# Editing a nanobody against a Spirochaetales DRTGG domain-containing protein

Target, a DRTGG domain-containing protein from a Spirochaetales bacterium: MGVKITLQKVLETLEAESLIPDAPLERTLEYACASDLMSDVLTFSRPKSILLTGLVTPQTVRTAEVADLLAVCFVFGKEPTGETIRLAKETGIPLFRTPYSLFTASGMLYALGITSCRDSK

Starting nanobody, numbered sequentially along the chain: QVQLQESGGGLVQAGGSLRLSCAASGNISSYSFMGWYRQAPGKEREFVAGINSDGYTRYADSVKGRFTISRDNAKNTVYLQMNSLKPEDTAVYYCAVALIDRRTGELEDPYWGQGTQVTVSS

Modelled complex:
Amino acid sequence: MGVKITLQKVLETLEAESLIPDAPLERTLEYACASDLMSDVLTFSRPKSILLTGLVTPQTVRTAEVADLLAVCFVFGKEPTGETIRLAKETGIPLFRTPYSLFTASGMLYALGITSCRDSK
Amino acid sequence: QVQLQESGGGLVQAGGSLRLSCAASGNISSYSFMGWYRQAPGKEREFVAGINSDGYTRYADSVKGRFTISRDNAKNTVYLQMNSLKPEDTAVYYCAVALIDRRTGELEDPYWGQGTQVTVSS
């Protein structure tokens, strides 16, 4: 059973910047998925989870919409394109970015008690 | 271009079953992802169930164990079998499909159906 953590706590932990105005910091989450392959996100992510990814294209926002993700956090301090931000505002998908690598960010959330996405087993 | 039409909705008593169908008017044999979503009045649309081209399925926790998604590529149709229905399942149900371009890995904009009403009375 995973621990429910607020988006605010996630941002603080990851030293993350919010990329859209009025991010819903009070929403909670239990699950995270870390991947750059959007087909795996569609298959293995849990609804209302956070995605950690280095893929900053609009495709990531479309994936989050279809997978019903709570939020997306870009790793390595990557800056998404203006089109990615525009689409996130249109679809209501909160976007963040963290200076940490995918591995480090994943470990930080794991240490908070956040549960990983579904394994293939 | 794909057009989707949902059917099979209706009024049913709590504890009952319905089977929703989503028929496509285009070529859907290679869609990477197909899913069902629902929206109750005054609420945001939420994910219900999804199936990818390899047959892997996803379910919202609220429907897991009660609903089953399947697809029949020969009929260009996606199904949602809904058992043990509860009043909380009352919503307009939508299907959606998406392609992933195999060369680029990019997800194309999804296609959405018009929706079918499901009403579960106590």

Every structure here, and every gain or loss in binding, is a computational estimate and not a measurement.

## The binder loops around target L42

Q: Binder R58, in CDR2, hydrogen-bonds to the backbone of target L42, S45 and A67, while L107, in CDR3, rests on target Q59 and T63. Is predicted binding enhanced by R58S with L107Q?

A: No, it is diminished, and the starting design remains the baseline. No reliable binding pose emerges. Serine is probably too short to reach those backbone atoms, though either edit could be responsible.

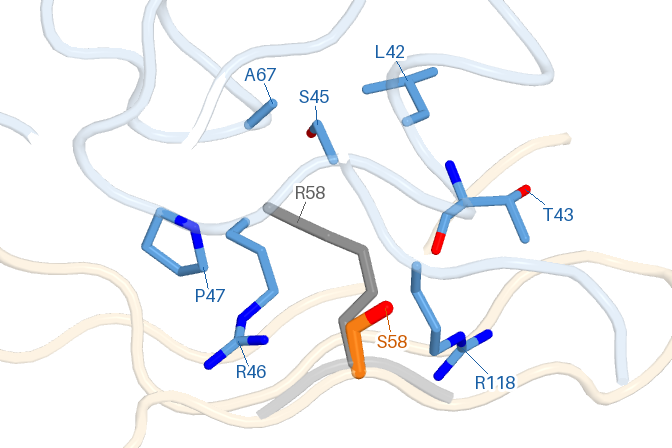
R58S laid onto the earlier pose, with the old side chain gray, the new one orange, and target residues including L42, S45 and A67 blue. Dashes in these pictures mark polar contacts in a single prediction; the text goes by what most predictions agree on, which may be fewer bonds.

Q: Binder F33, in CDR1, lies against target L42 and V66. N52, in CDR2, hydrogen-bonds to target T43, and E106, in CDR3, grazes target Q59. Do F33L, N52S and E106Q improve modelled binding?

A: No, it gets much worse. The variant has no convincing pose, and this round cannot separate the three edits.

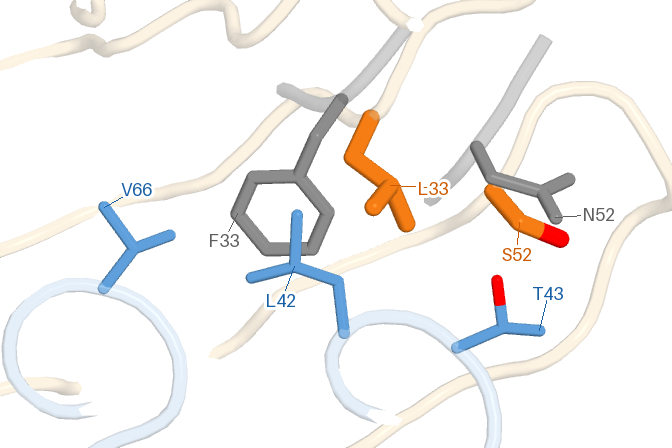
F33L and N52S with target L42, T43 and V66.

Q: Is the interaction likely to be reinforced by F33L alone, at the contact with target L42 and V66?

A: No, it is likely to be badly undermined. This edit by itself leaves the pose uncertain. Leucine is also hydrophobic, so the ring's size and flat shape seem to matter.

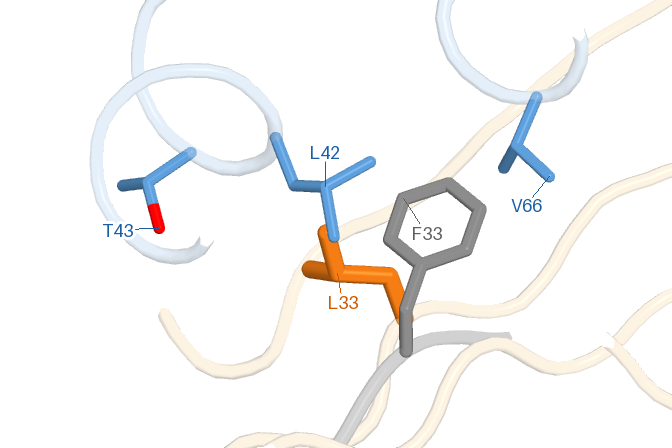
F33L with target L42, T43 and V66.

Q: Binder G105 and E106, in CDR3, only brush target Q59. Is predicted binding gained or reduced when G105I and E106I join F33L?

A: Greatly reduced, again without a dependable pose. The isoleucines do not rescue F33L, and their own effect is hidden.

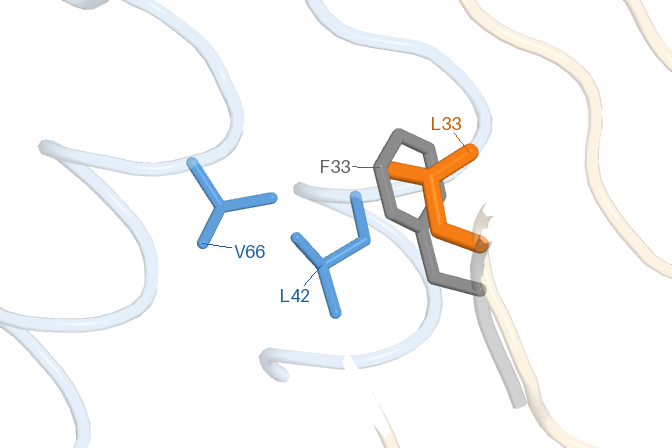
F33L with target L42 and V66.

## The target helix from Q59 to V66

Q: Is computed binding enhanced by L107P, which replaces the binder leucine on target Q59 and T63?

A: No, it is diminished. Proline touches target M38, L42 and Q59, but in CDR2, N52 loses its hydrogen bond to target T43 and T57 loses its bond to target R118. The rigid ring may reshape CDR3 enough to shift the whole binder.

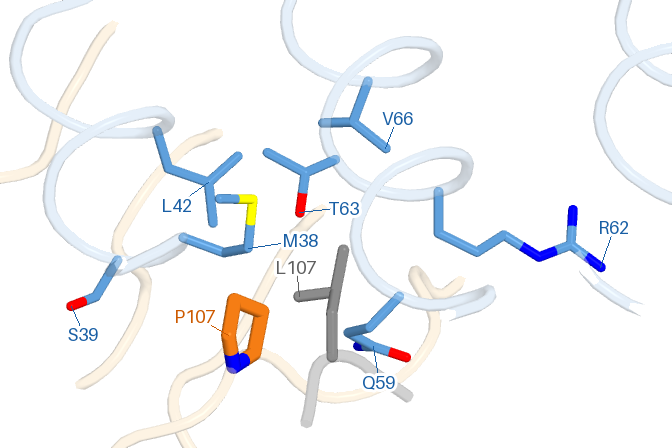
L107P with target residues including M38, L42, Q59 and T63.

Q: Binder D109, in CDR3, forms a salt bridge with target R62. Does D109S make the modelled binding better?

A: Yes, it goes up sharply, and this becomes the baseline. Serine hydrogen-bonds to R62, while binder L107 gains contact with target M38 and a backbone hydrogen bond to R62. A small, neutral side chain may let the loop settle closer, which could outweigh an exposed salt bridge.

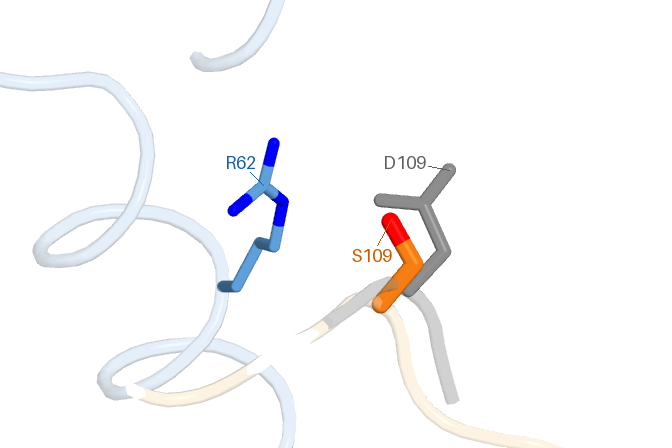
D109S with target R62.

Q: Is the interaction likely to be reinforced by F33R, replacing the binder ring on target L42 and V66?

A: No, it is likely to be severely undermined. The model finds no trustworthy pose. Burying a charge against two hydrophobic side chains is probably costly.

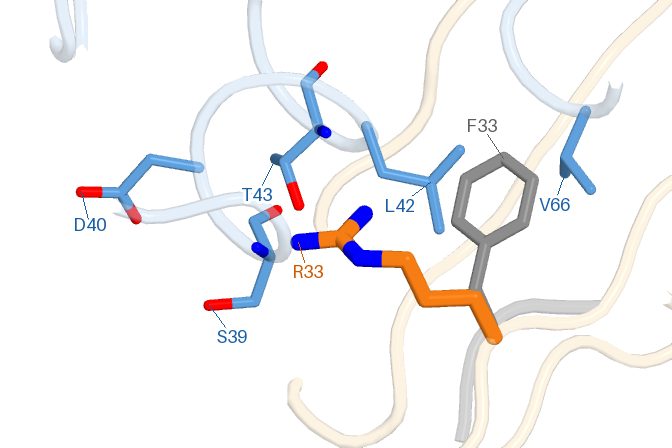
F33R laid onto the earlier pose, with target residues including L42 and V66.

Q: Binder E108 just reaches target R62, and S109 hydrogen-bonds to it. Is predicted binding gained or reduced with E108R and S109D?

A: Reduced. R108 finds no lasting partner. The salt bridge at 109 returns, but binder L107 loses its backbone bond to R62. This fits the earlier preference for serine, although E108R may contribute.

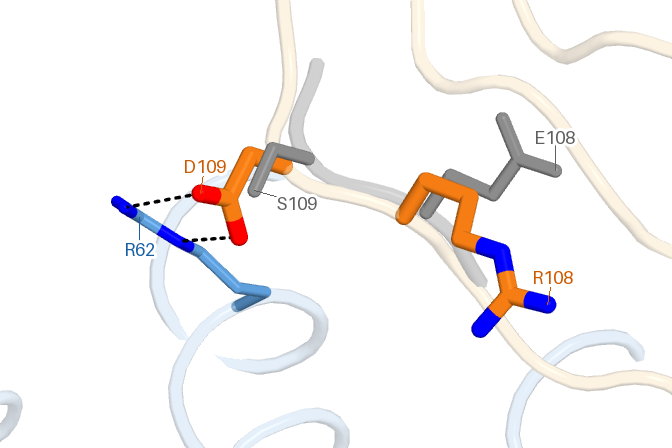
S109D and E108R with target R62.

## The target surface from L37 to P47

Q: Binder F33 covers target L42 and V66, R58 bonds to the backbone of target L42, S45 and A67, and E108 skims target R62. Is computed binding enhanced by F33V, R58Y and E108D?

A: No, it is greatly diminished, with no credible pose. Valine may cover too little surface, and a stiff tyrosine may fit poorly where arginine reaches the backbone.

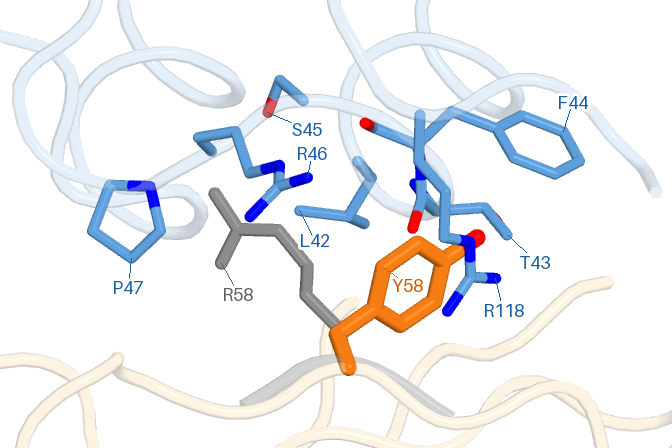
R58Y laid onto the earlier pose, with target residues including L42, S45 and P47.

Q: Binder N52 hydrogen-bonds to target T43, near R58 and its backbone bonds. Do N52D and R58G improve modelled binding?

A: No, it becomes far worse, and the pose is unresolved. Glycine has no side chain to donate hydrogen bonds, and aspartate lacks asparagine's donor group. Either loss could matter.

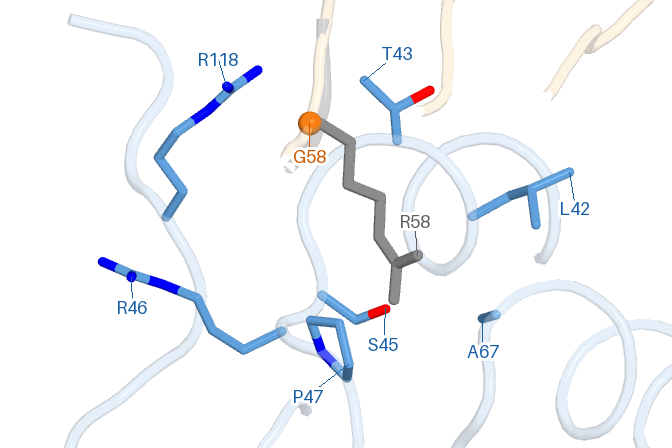
R58G laid onto the earlier pose, with target residues including L42, S45 and A67.

Q: Binder G105 now shares a backbone hydrogen bond with target S39. P110, in CDR3, sits on target V66, which F33 touches along with target L42. Is the interaction likely to be reinforced by F33V, G105W and P110V?

A: No, it is likely undermined. W105 lies on target L37 and S39, and V110 keeps the V66 contact, but V33 reaches only L42. Binder T57 and R58 also lose hydrogen bonds, to target R118 and S45 respectively. The added tryptophan contact apparently cannot offset these losses.

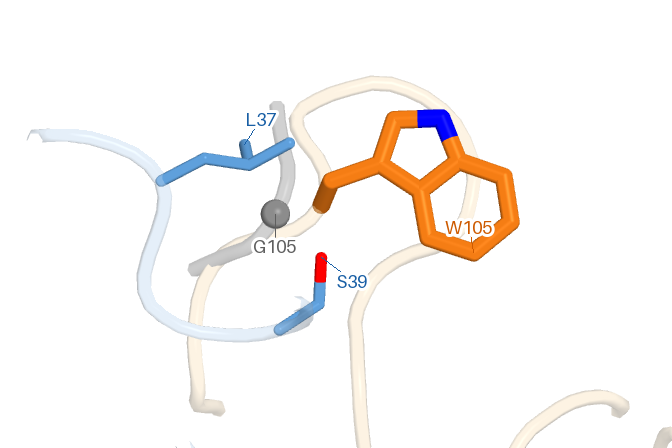
G105W with target L37 and S39.

Q: Binder R58 holds the target backbone at L42, S45 and A67. In CDR3, I100 lightly touches target S39 and L42, and E106 leans on target Q59. Is predicted binding gained or reduced with R58S, I100S and E106N?

A: Heavily reduced, with no firm pose. A short residue at 58 is again a suspect, but it is not tested alone.

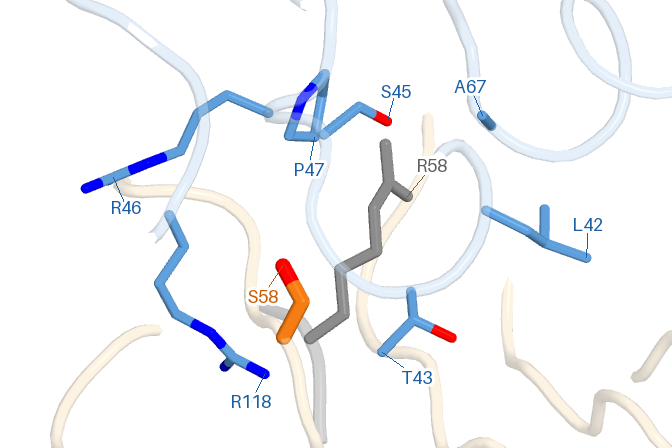
R58S laid onto the earlier pose, with target residues including L42, S45 and A67.

## CDR3 beside target R62 and V66

Q: Binder G105 bonds to the backbone of target S39, S109 bonds to target R62, and P110 contacts target V66. Is computed binding enhanced by G105L, S109T and P110R?

A: No, it is strongly diminished. L105 keeps the backbone bond and touches target L37, but T109 has no steady contact. R110 forms a salt bridge with target E65 while sitting close to the positive R62. That repulsion and the lost bond at 109 are plausible causes.

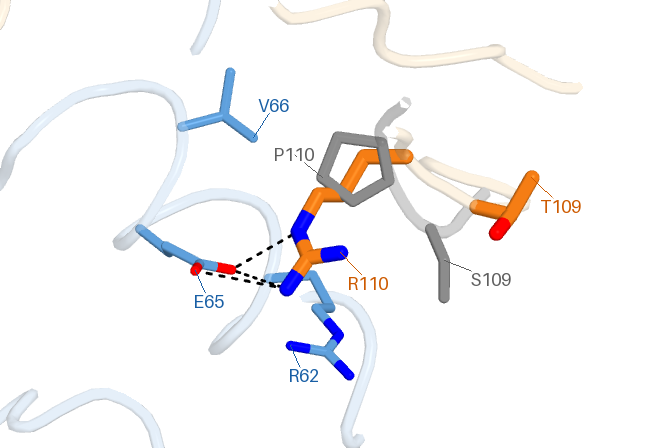
P110R and S109T with target R62, E65 and V66.

Q: Binder L107 touches target M38, L42 and T63, with backbone bonds to target Q59 and R62, and P110 rests on target V66. Do L107V and P110T make the modelled binding better?

A: Yes, it goes up, and both edits enter the baseline. V107 keeps M38 and the Q59 bond, while T110 contacts both R62 and V66. Binder G105 gains another bond to target S39, and framework W112 reaches V66. The loop may seat more comfortably, though neither edit can be credited alone.

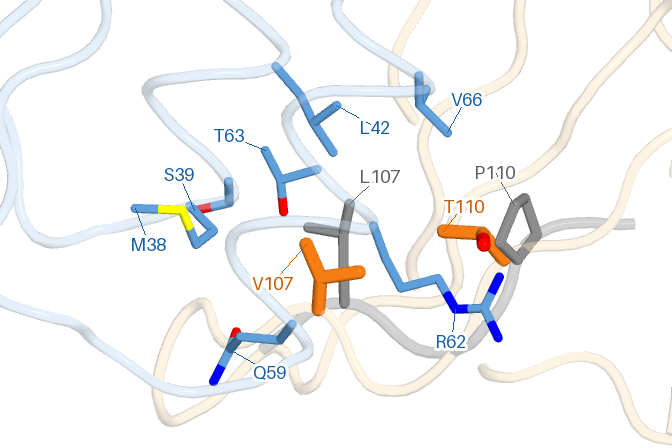
L107V and P110T with target residues including M38, Q59, R62 and V66.

## CDR2 and the neighbouring loops

Q: Binder T57 grazes target R118, R58 bonds to the backbone of target L42 and S45, and V107 sits on target M38. Is the interaction likely to be reinforced by T57Y, R58I and V107S?

A: No, it is likely to be deeply undermined, and no clear pose forms. Isoleucine's side chain cannot hydrogen-bond, and serine offers M38 little hydrophobic surface.

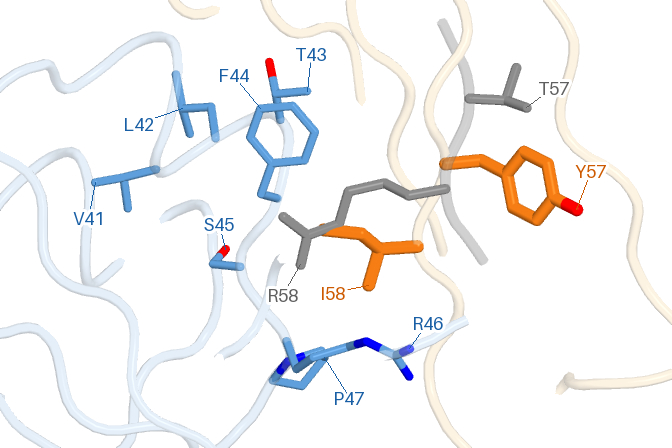
R58I and T57Y with target residues including L42, T43 and S45.

Q: Binder R58 bonds to target L42 and S45, G105 bonds through its backbone to target S39, and E106 hardly reaches target Q59. Is predicted binding gained or reduced with R58Q, G105K and E106Q?

A: Gained, and all three edits join the baseline. Q58 keeps the L42 backbone bond and adds a hydrogen bond to target R118, perhaps easier without arginine's positive charge. K105 keeps the S39 bonds, Q106 bonds to the backbone of target D36 and M38, and both lie against target L37. The gain belongs to the trio.

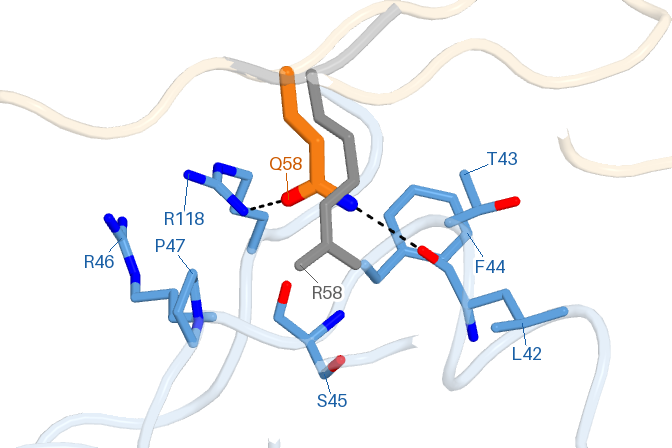
R58Q with target residues including L42, S45 and R118.

Q: Binder F33 lies on target L42 and V66, and Y56, in CDR2, lies on target T43 and F44. Is computed binding enhanced by F33I with Y56L?

A: No, it is greatly diminished, and the pose becomes doubtful. Both aromatic contacts are replaced at once. The earlier F33 results make that position a likely cause, leaving the role of Y56 open.

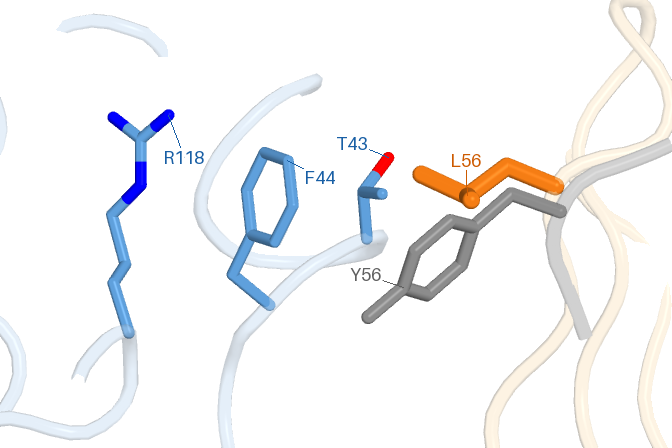
Y56L with target T43, F44 and R118.

## What this target wants from a binder

The best design carries R58Q, G105K, E106Q, L107V, D109S and P110T. It is predicted to bind far better than the start, with a confidently modelled interface.

Final sequence: QVQLQESGGGLVQAGGSLRLSCAASGNISSYSFMGWYRQAPGKEREFVAGINSDGYTQYADSVKGRFTISRDNAKNTVYLQMNSLKPEDTAVYYCAVALIDRRTKQVESTYWGQGTQVTVSS

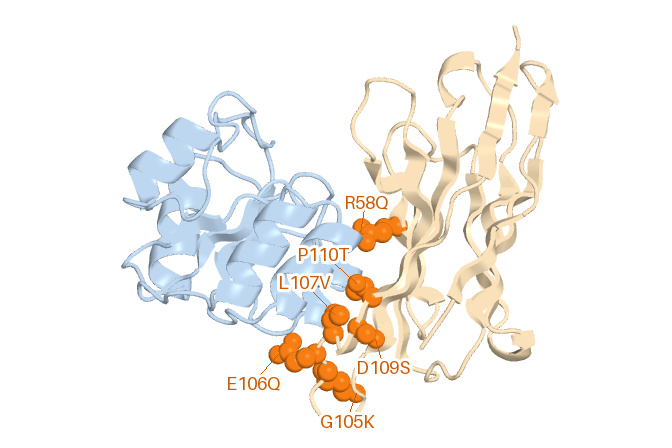
The final complex, with the target pale blue, the binder pale orange and the changed side chains as orange spheres.

The predictions favor phenylalanine at binder position 33, over target L42 and V66. Every variant that replaces it fares worse. At 58 they favor a long hydrogen-bond donor that reaches the L42 backbone, either arginine or glutamine. Short or hydrophobic replacements there appear only in weaker designs, though always alongside other edits. Binder N52 and Y56 are best kept against target T43 and F44, on similarly indirect evidence.

In CDR3, the clearest predicted gain comes from serine in place of aspartate at 109, although serine is not among the final design's main contacts. The models also favor valine at 107 on target M38 together with threonine at 110 on target R62 and V66, and K105 with Q106 along target D36 to S39. They disfavor proline at 107, and probably a positive charge at 110 beside R62.

The binder framework also carries part of the interface, though no round tests it. Y37 and W112 contact target V66, F47 lies on target P47 and D68, and salt bridges link E44 to target R27 and K48, and R45 to target E65.